The nanobody covered a patch of the DUF2815 domain-containing protein where strands bearing aromatic and charged side chains were flanked by loops. All structures and effects described here came from computation, not experiment.

Target: MKIKLKDVRLAFPQLFEAKSVNGGAEAFSASFIMGPNHPSIAEVNAAIEQVAKDKWGAKSADILKGLRAQDRVCLHNGDTKTQYEGFEGNFFVSTSSKIRPLVADKDGSALSPSDGKPYSGCYVYATIELWAQDNSFGKRVNAEVKTVQFFRDGDAFTGGSRPADPDDIEDLTAGADAGALA

Starting nanobody: QVQLVESGGGLVQAGGSLRLSCAASGFTDIVLEEGWYRQAPGKEREFVAAIDFFEGSTYYADSVKGRFTISRDNAKNTVYLQMNSLKPEDTAVYYCAVNVYSGTGTPSSEIYWGQGTQVTVSS

Backbone model:
């Protein structure tokens, strides 16, 4: 099930080049941070419920209660990530893909790494696809990133090397770094 | 392709400890989870523990919760199962497994299995 996240904060983007994360296979990835009152939280929850209902039918509500308690849905509590800027007090959606997502500017034109955006800490629109896993590892609701569109600037997250707002970036930048922590 | 090599099995007395290792190589797909399953003679393979590859969340079967701990060394691509307070009921072949994302159009997943390592807990 495809949904659009609107004006969400980008974290740990690997959008232009697939990279090995935690020593695993190369993947494209991103996290999308939402404040506790962000309207996209309700849309993500509705999509999780619909995907679960399509997969597990009448038992889906009870199954989801268990999955949410075990952190086995793509919508996570940011209080589990307090070591990283931007997560505490918020929610986030974790995503990955084998296929390079479409990455666009606000006007819909394609972006490349040399454009310096989107970056960790900026705000984006994103299309994600939610899907239900049911195998020997058990049940999950996962998300794949399909598109990321730059929307507006934000304060850069520290701990990743990237261009940020001009005054801060010019004092701190040491080169062309794409900030990603995973 | 993905290769999973278990080690650390053996014979141990009840109340003892063992540490299983699973070295992984040849990843060509996105790993979603890594974990351990076990199969005792005459029984079906059962879930023991898993760790989420990216988020690091851990999951345990009720029968091992509080006694077993799963962890991952990302630099070595190795998953560990620390087994404490072992019981004769823990006697089984222990399998390392990975759940990988295999979607190219429609999202899906596949499971790869190790060869297994024997754990025997004597009374």
């Amino acid at each position: 099930m495809k949904i659009k996240l609107k004006d969400v904060r980008l974290a740990f983007p690997q959008l232009f080049e697939a990279k090995s994360v935690n020593g695993g296979a190369e993947a494209f990835s991103a996290s999308f941070i939402m404040g506790p009152n962000h309207p996209s939280i309700a849309e993500v929850n509705a999509a999780i419920e619909q995907v679960a209902k399509d997969k597990w039918g009448a038992k889906s509500a009870d199954i989801l209660k268990g999955l949410r308690a075990q952190d086995r849905v793509c919508l996570h509590n940011g209080d589990t990530k307090t070591q990283y800027e931007g997560f505490e007090g918020n929610f986030f959606v974790s995503t990955s893909s084998k296929i390079r997502p479409l990455v666009a500017d606000k006007d819909g034109s394609a972006l490349s790494p040399s454009d310096g955006k989107p970056y960790s800490g900026c705000y984006v629109y994103a299309t994600i696809e939610l899907w239900a896993q049911d195998n020997s590892f058990g049940k999950r609701v996962n998300a794949e990133v399909k598109t990321v569109q730059f929307f507006r600037d934000g304060d850069a997250f520290t701990g990743g090397s990237r261009p940020a707002d001009p005054d801060d970036i010019e004092d701190l930048t040491a080169g062309a770094d794409a900030g990603a922590l995973a | 392709q993905v290769q999973l090599v278990e080690s650390g099995g053996g014979l141990v007395q009840a109340g003892g400890s063992l540490r299983l290792s699973c070295a992984a190589s040849g990843f060509t797909d996105i790993v979603l989870e890594e974990g351990w399953y076990r199969q005792a003679p005459g029984k079906e393979r059962e879930f023991v523990a898993a760790i989420d590859f990216f988020e690091g969340s851990t999951y345990y079967a009720d029968s091992v919760k509080g006694r077993f701990t799963i962890s991952r060394d990302n630099a070595k691509n190795t998953v560990y199962l620390q087994m404490n307070s072992l019981k004769p009921e823990d006697t089984a072949v222990y399998y390392c497994a990975v759940n990988v994302y295999s979607g190219t159009g429609t999202p899906s997943s596949e499971i790869y299995w190790g060869q297994g390592t024997q754990v025997t807990v004597s009374s």

Residues are numbered sequentially along each chain, not by an antibody scheme. Each step made replacements in the binder's parent, the best design so far.

Computed for phenylalanine in place of Glu33 (CDR1) with asparagine in place of Pro107 (CDR3) was weaker binding. Glu33 had formed salt bridges with the target's Arg72 and Arg140 and a hydrogen bond to Gln133, which phenylalanine cannot make. Pro107 had rested on the target's Glu129 and Trp131. No reliable pose emerged.

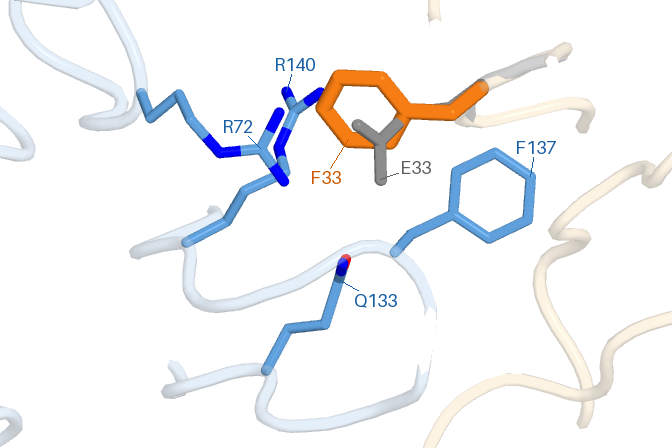
Phenylalanine in place of Glu33, laid onto the parent's pose near Arg72, Gln133 and Arg140, with the old side chain gray, the new orange and target residues blue. Throughout, dashed lines are the polar contacts of just the one model drawn; the text goes by what most predictions agree on, which may be fewer bonds.

Carrying serine in place of Ala97 and arginine in place of Gly103, both in CDR3, the nanobody was predicted to be a weaker binder. Ala97 had lain against the target's Phe137, and Gly103 had grazed its Lys98. Polarity beside the ring or charge near the lysine might have hurt, but the pose was uncertain.

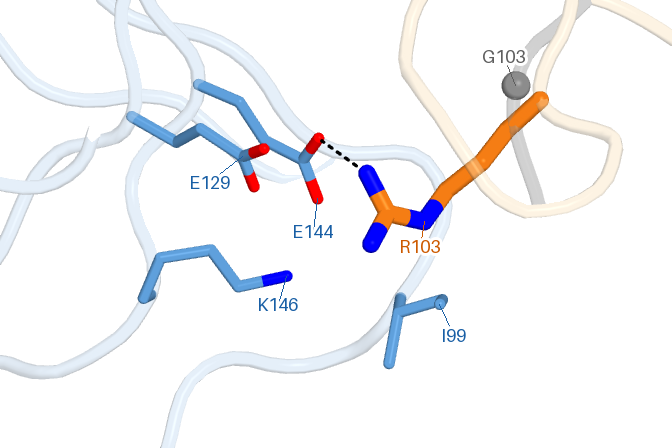
Arginine in place of Gly103, with the target's Glu129, Glu144 and Lys146.

Per the model, tyrosine in place of Asn99 in CDR3 probably impaired recognition. The asparagine had hydrogen-bonded to the target's Gln133 and Asn135 while touching Phe137. The variant found no dependable placement, suggesting that a large ring could not substitute for this compact amide.

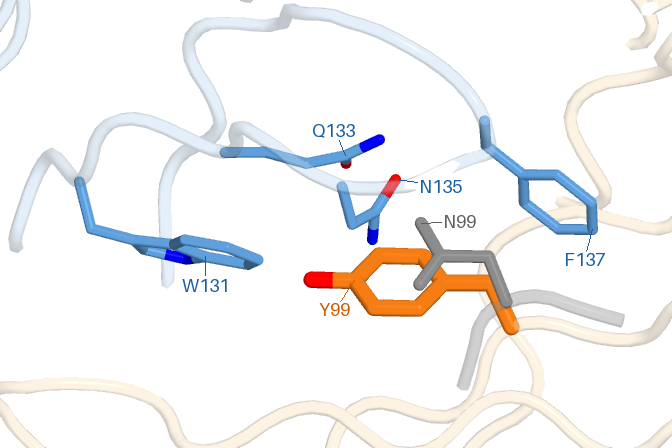
Tyrosine in place of Asn99, with the target's Gln133, Asn135 and Phe137.

Tryptophan in place of Glu33 made for a worse predicted binder, with no trustworthy pose. Made alone, this replacement implicated position 33 directly: an indole offers bulk but no negative charge for the target's Arg72 and Arg140.

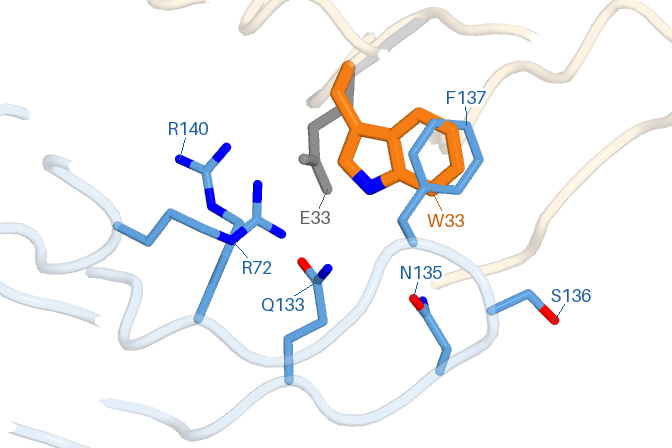
Tryptophan in place of Glu33, laid onto the parent's pose near the target's Arg72, Phe137 and Arg140.

Weaker binding was computed for arginine in place of Asp29 (CDR1) with tyrosine in place of Phe54 (CDR2). Asp29 had paired with the target's Lys98, and Phe54 had leaned on its Val21. Charge reversal was a plausible culprit, but the pose was unresolved and neither replacement was tested alone.

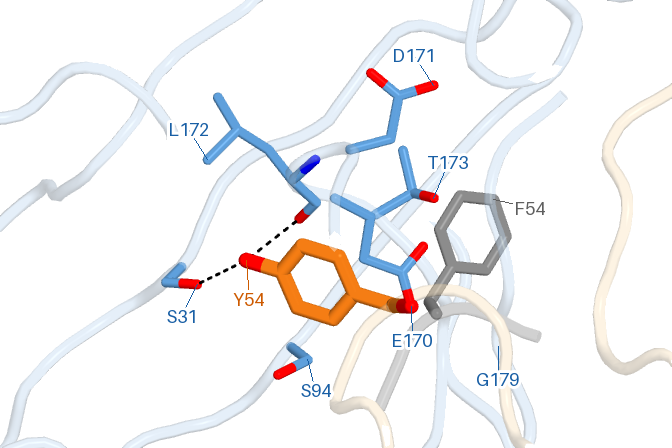
Tyrosine in place of Phe54, with the target's Ser31, Ser94 and Leu172.

With isoleucine in place of Phe54, the nanobody was expected to be a stronger binder, and it became the parent. The ring's contact with the target's Val21 gave way to a light touch on Ser94. The binder's Glu55 gained packing against the target's His76, while its Tyr37 and Phe53 lost backbone hydrogen bonds. A smaller side chain may have helped CDR2 settle, though the contacts did not clearly explain the gain.

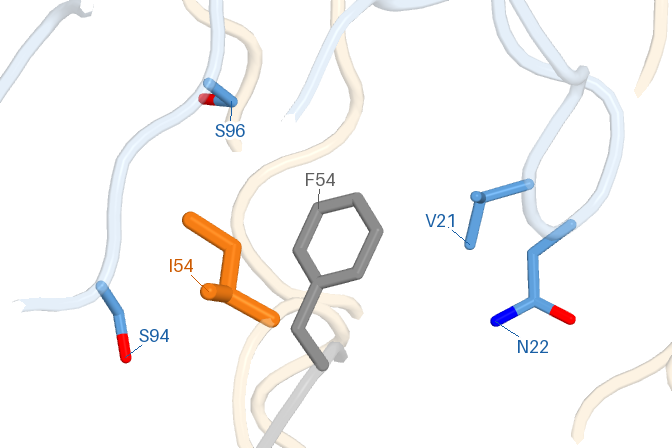
Isoleucine in place of Phe54, with the target's Val21, Asn22 and Ser94.

In the model, phenylalanine in place of Glu33, threonine in place of Ser57 (CDR2) and asparagine in place of Ile111 (CDR3) severely impaired recognition. Ser57 had only brushed the target's Asp71, but Ile111 had covered Asn135, Ser136 and Phe137. Removing both that hydrophobic cover and the glutamate's charge may explain why no credible pose remained.

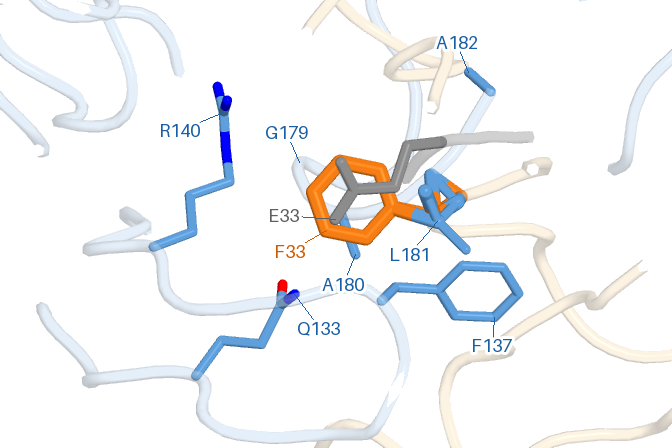
Phenylalanine in place of Glu33, with the target's Gln133, Phe137 and Arg140.

Isoleucine in place of Val31 (CDR1) with threonine in place of Ser108 (CDR3) made for a better predicted binder, and both were kept. Like their predecessors, they only skimmed the target, at Gly24 and Trp131 respectively. The benefit seemed indirect: the binder's Tyr37 regained contacts with the target's Ser136 and Phe137, and its Asp52 nestled against Arg140.

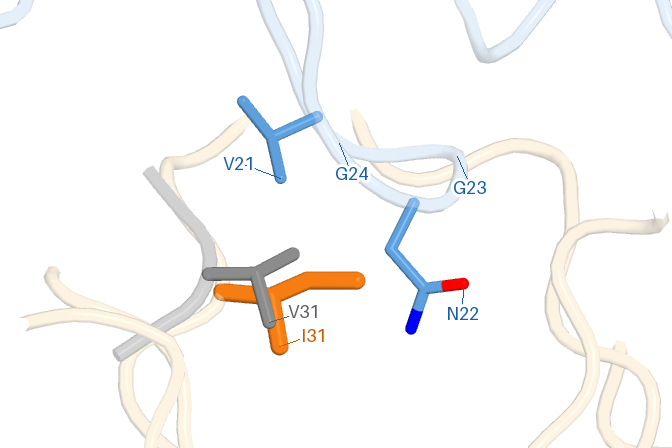
Isoleucine in place of Val31, with the target's loop from Val21 to Gly24.

Computed for valine in place of Ile111 was weaker binding. The shorter side chain still met the target's Asn135, Ser136 and Phe137, so local contacts offered little explanation. Elsewhere, the binder's Asp52 and Tyr59 lost packing on the target's Arg140 and Gln70 respectively.

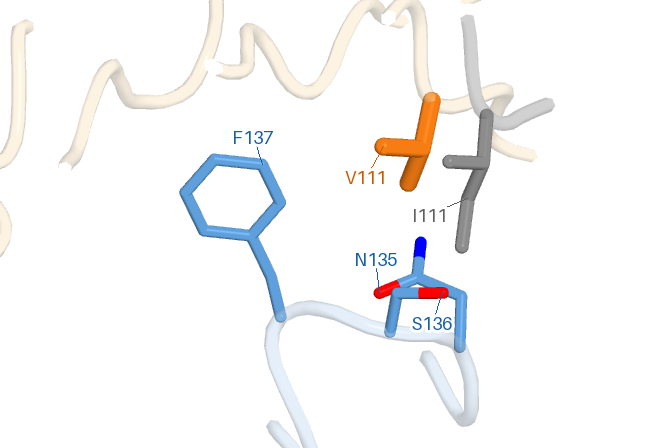
Valine in place of Ile111, with the target's Asn135, Ser136 and Phe137.

Carrying valine in place of Phe53 (CDR2) and arginine in place of Thr104 (CDR3), the nanobody was predicted to be a weaker binder than the parent. Position 53 went from glancing contact to a backbone hydrogen bond with the target's Asn22. However, position 104, previously without a steady partner, now put positive charge near the target's Lys98, a possible repulsion, and the pose shifted.

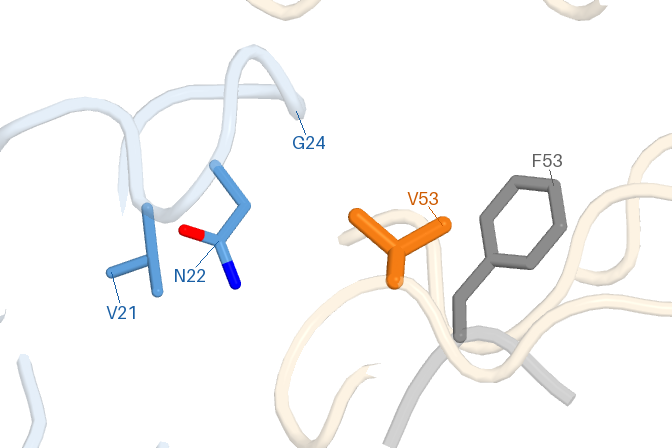
Valine in place of Phe53, with the target's Val21, Asn22 and Gly24.

Per the model, arginine in place of Gly35 (CDR1), arginine in place of Pro107 and asparagine in place of Ser109 (CDR3) badly impaired recognition. Gly35 had sat at the edge of the target's Phe137. The other two had lain on its Trp131, with Ser109 also hydrogen-bonding to Asn135. Larger side chains may have crowded these sites, and no reliable pose was found.

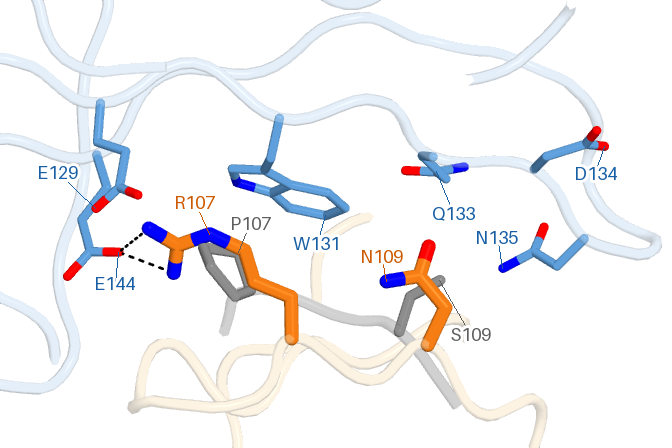
Asparagine in place of Ser109 and arginine in place of Pro107, with the target's Glu129, Trp131 and Asn135.

Glutamine in place of Tyr101 (CDR3) with valine in place of Ile111 made for a better predicted binder, the new parent. Glutamine preserved the tyrosine's contact with the target's Trp131 and its hydrogen bond to Glu144, against which the binder's Pro107 now also packed. Valine retained the target's Asn135 and Phe137 but not Ser136. Since valine alone had fared worse, the slimmer glutamine probably helped, at least in this combination.

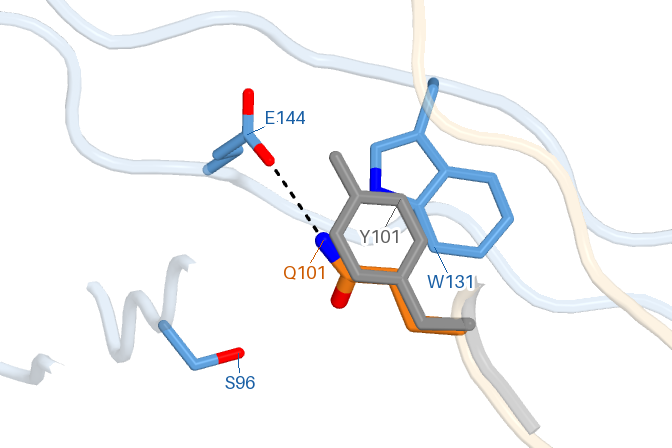
Glutamine in place of Tyr101, with the target's Ser96, Trp131 and Glu144.

Much weaker binding was computed for glutamate in place of Asn99, and the pose became indeterminate. Glutamate is longer and charged, and cannot donate hydrogen bonds. As with tyrosine, the likely problem was losing asparagine's close fit to the target's Gln133 and Asn135.

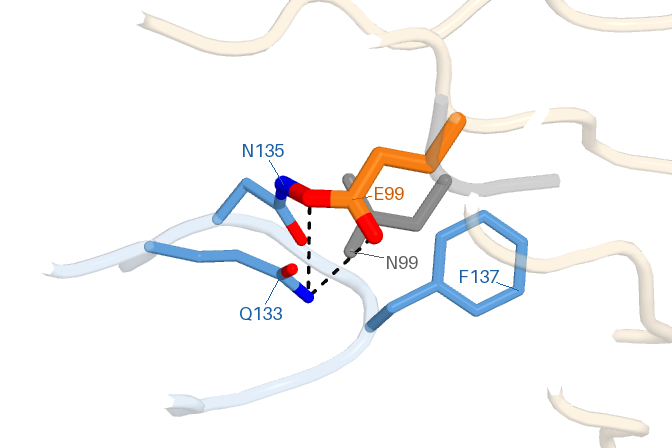
Glutamate in place of Asn99, with the target's Gln133, Asn135 and Phe137.

With valine in place of Phe53, threonine in place of Ser57 and arginine in place of Thr104, the nanobody was expected to be a stronger binder, and all three were carried forward. Val53 traded packing on the target's Asn22 for a backbone hydrogen bond. Thr57 hydrogen-bonded to the target's Asp71, where serine had lacked steady contact, and the binder's Tyr59 gained contacts with Gln70 and Asp71. Arg104 had no lasting partner and no apparent conflict with the target's Lys98. Threonine may have reversed the pair's earlier result, but the parent had also changed.

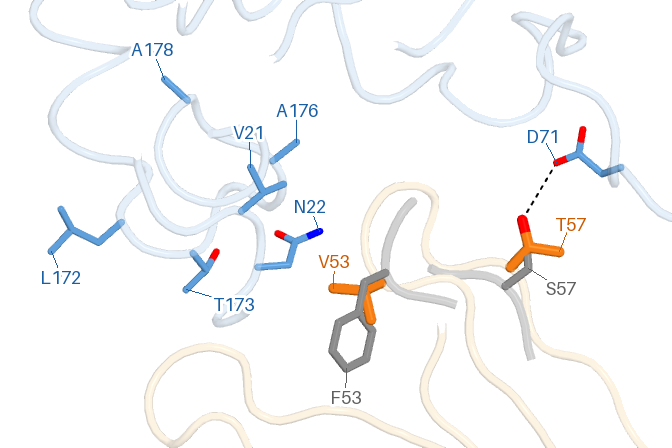
Valine in place of Phe53 and threonine in place of Ser57, with the target's Val21, Asn22 and Asp71.

In the model, leucine in place of Glu33 with asparagine in place of Asp52 (CDR2) greatly impaired recognition. Leucine still lay against the target's Phe137 and Arg140, but both residues' salt bridges vanished, along with the hydrogen bond to Gln133. The pose moved, and the binder's Glu55 lost its pairing with the target's Lys81. Packing apparently could not make up for charge.

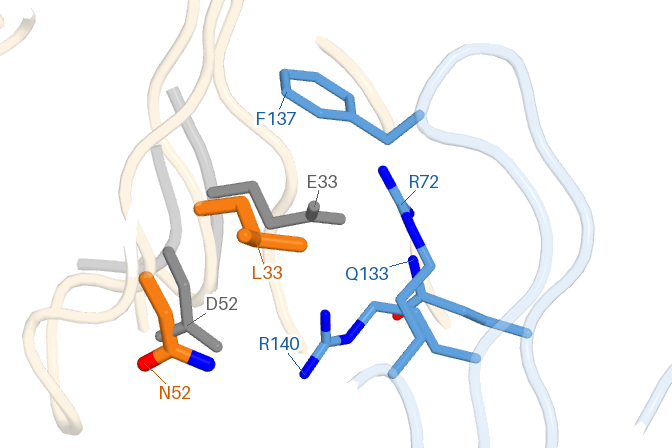
Leucine in place of Glu33 and asparagine in place of Asp52, with the target's Arg72, Phe137 and Arg140.

Isoleucine in place of Gly35 with aspartate in place of Tyr59 (CDR2) made for a far worse predicted binder, lacking a dependable pose. Tyr59 had lain across the target's Gln70 and Arg72 and hydrogen-bonded to the backbone of Gln70 and Asp71. Aspartate probably lacked that reach, while isoleucine may have crowded the target's Phe137.

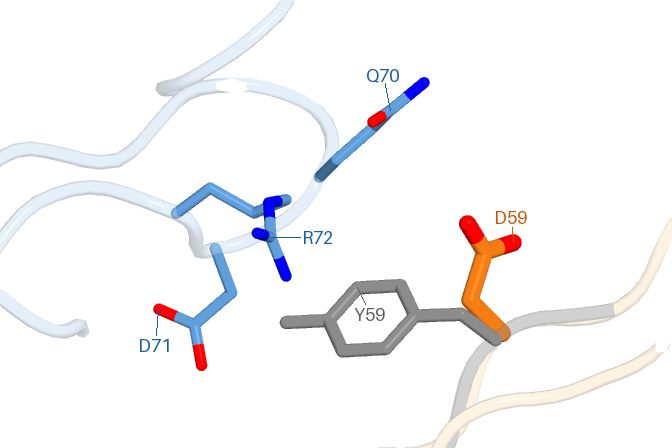
Aspartate in place of Tyr59, laid onto the parent's pose near the target's Gln70, Asp71 and Arg72.

The best design carried Ile31, Val53, Ile54, Thr57, Gln101, Arg104, Thr108 and Val111. It had a confidently modelled interface and was predicted to bind far better than the start.

Final nanobody: QVQLVESGGGLVQAGGSLRLSCAASGFTDIILEEGWYRQAPGKEREFVAAIDVIEGTTYYADSVKGRFTISRDNAKNTVYLQMNSLKPEDTAVYYCAVNVQSGRGTPTSEVYWGQGTQVTVSS

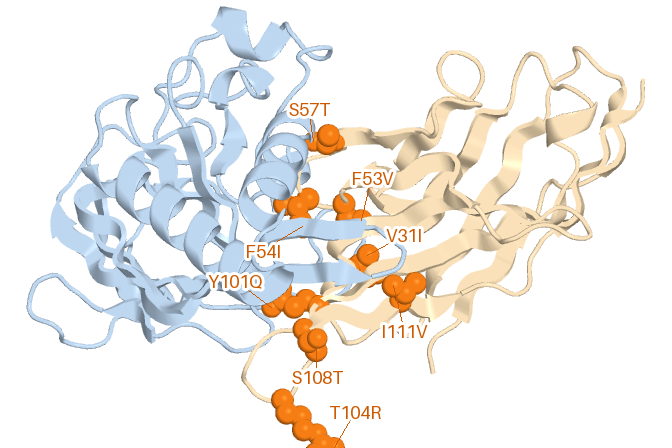
The final complex, with the target pale blue, the binder pale orange and side chains differing from the start as orange spheres.

The predictions favored a binder that met this target's basic residues with acids: Glu33 and Asp52 at the arginines, Asp29 at Lys98 and Glu55 at Lys81. The target's Phe137 was best covered by the binder's Tyr37, Ala50, Ala97 and an aliphatic residue at 111, with Asn99 bonding to the neighboring Gln133 and Asn135. Its Trp131 suited the binder's Leu32, Gln101, Pro107 and Ser109, and its Asp71 region suited Thr57 and Tyr59. Branched aliphatic residues at binder positions 53 and 54 served beside the target's Asn22 loop. The predictions argued against removing Glu33's charge or enlarging Asn99 and, from combined replacements only, against reversing Asp29, filling in Gly35 or shortening Tyr59.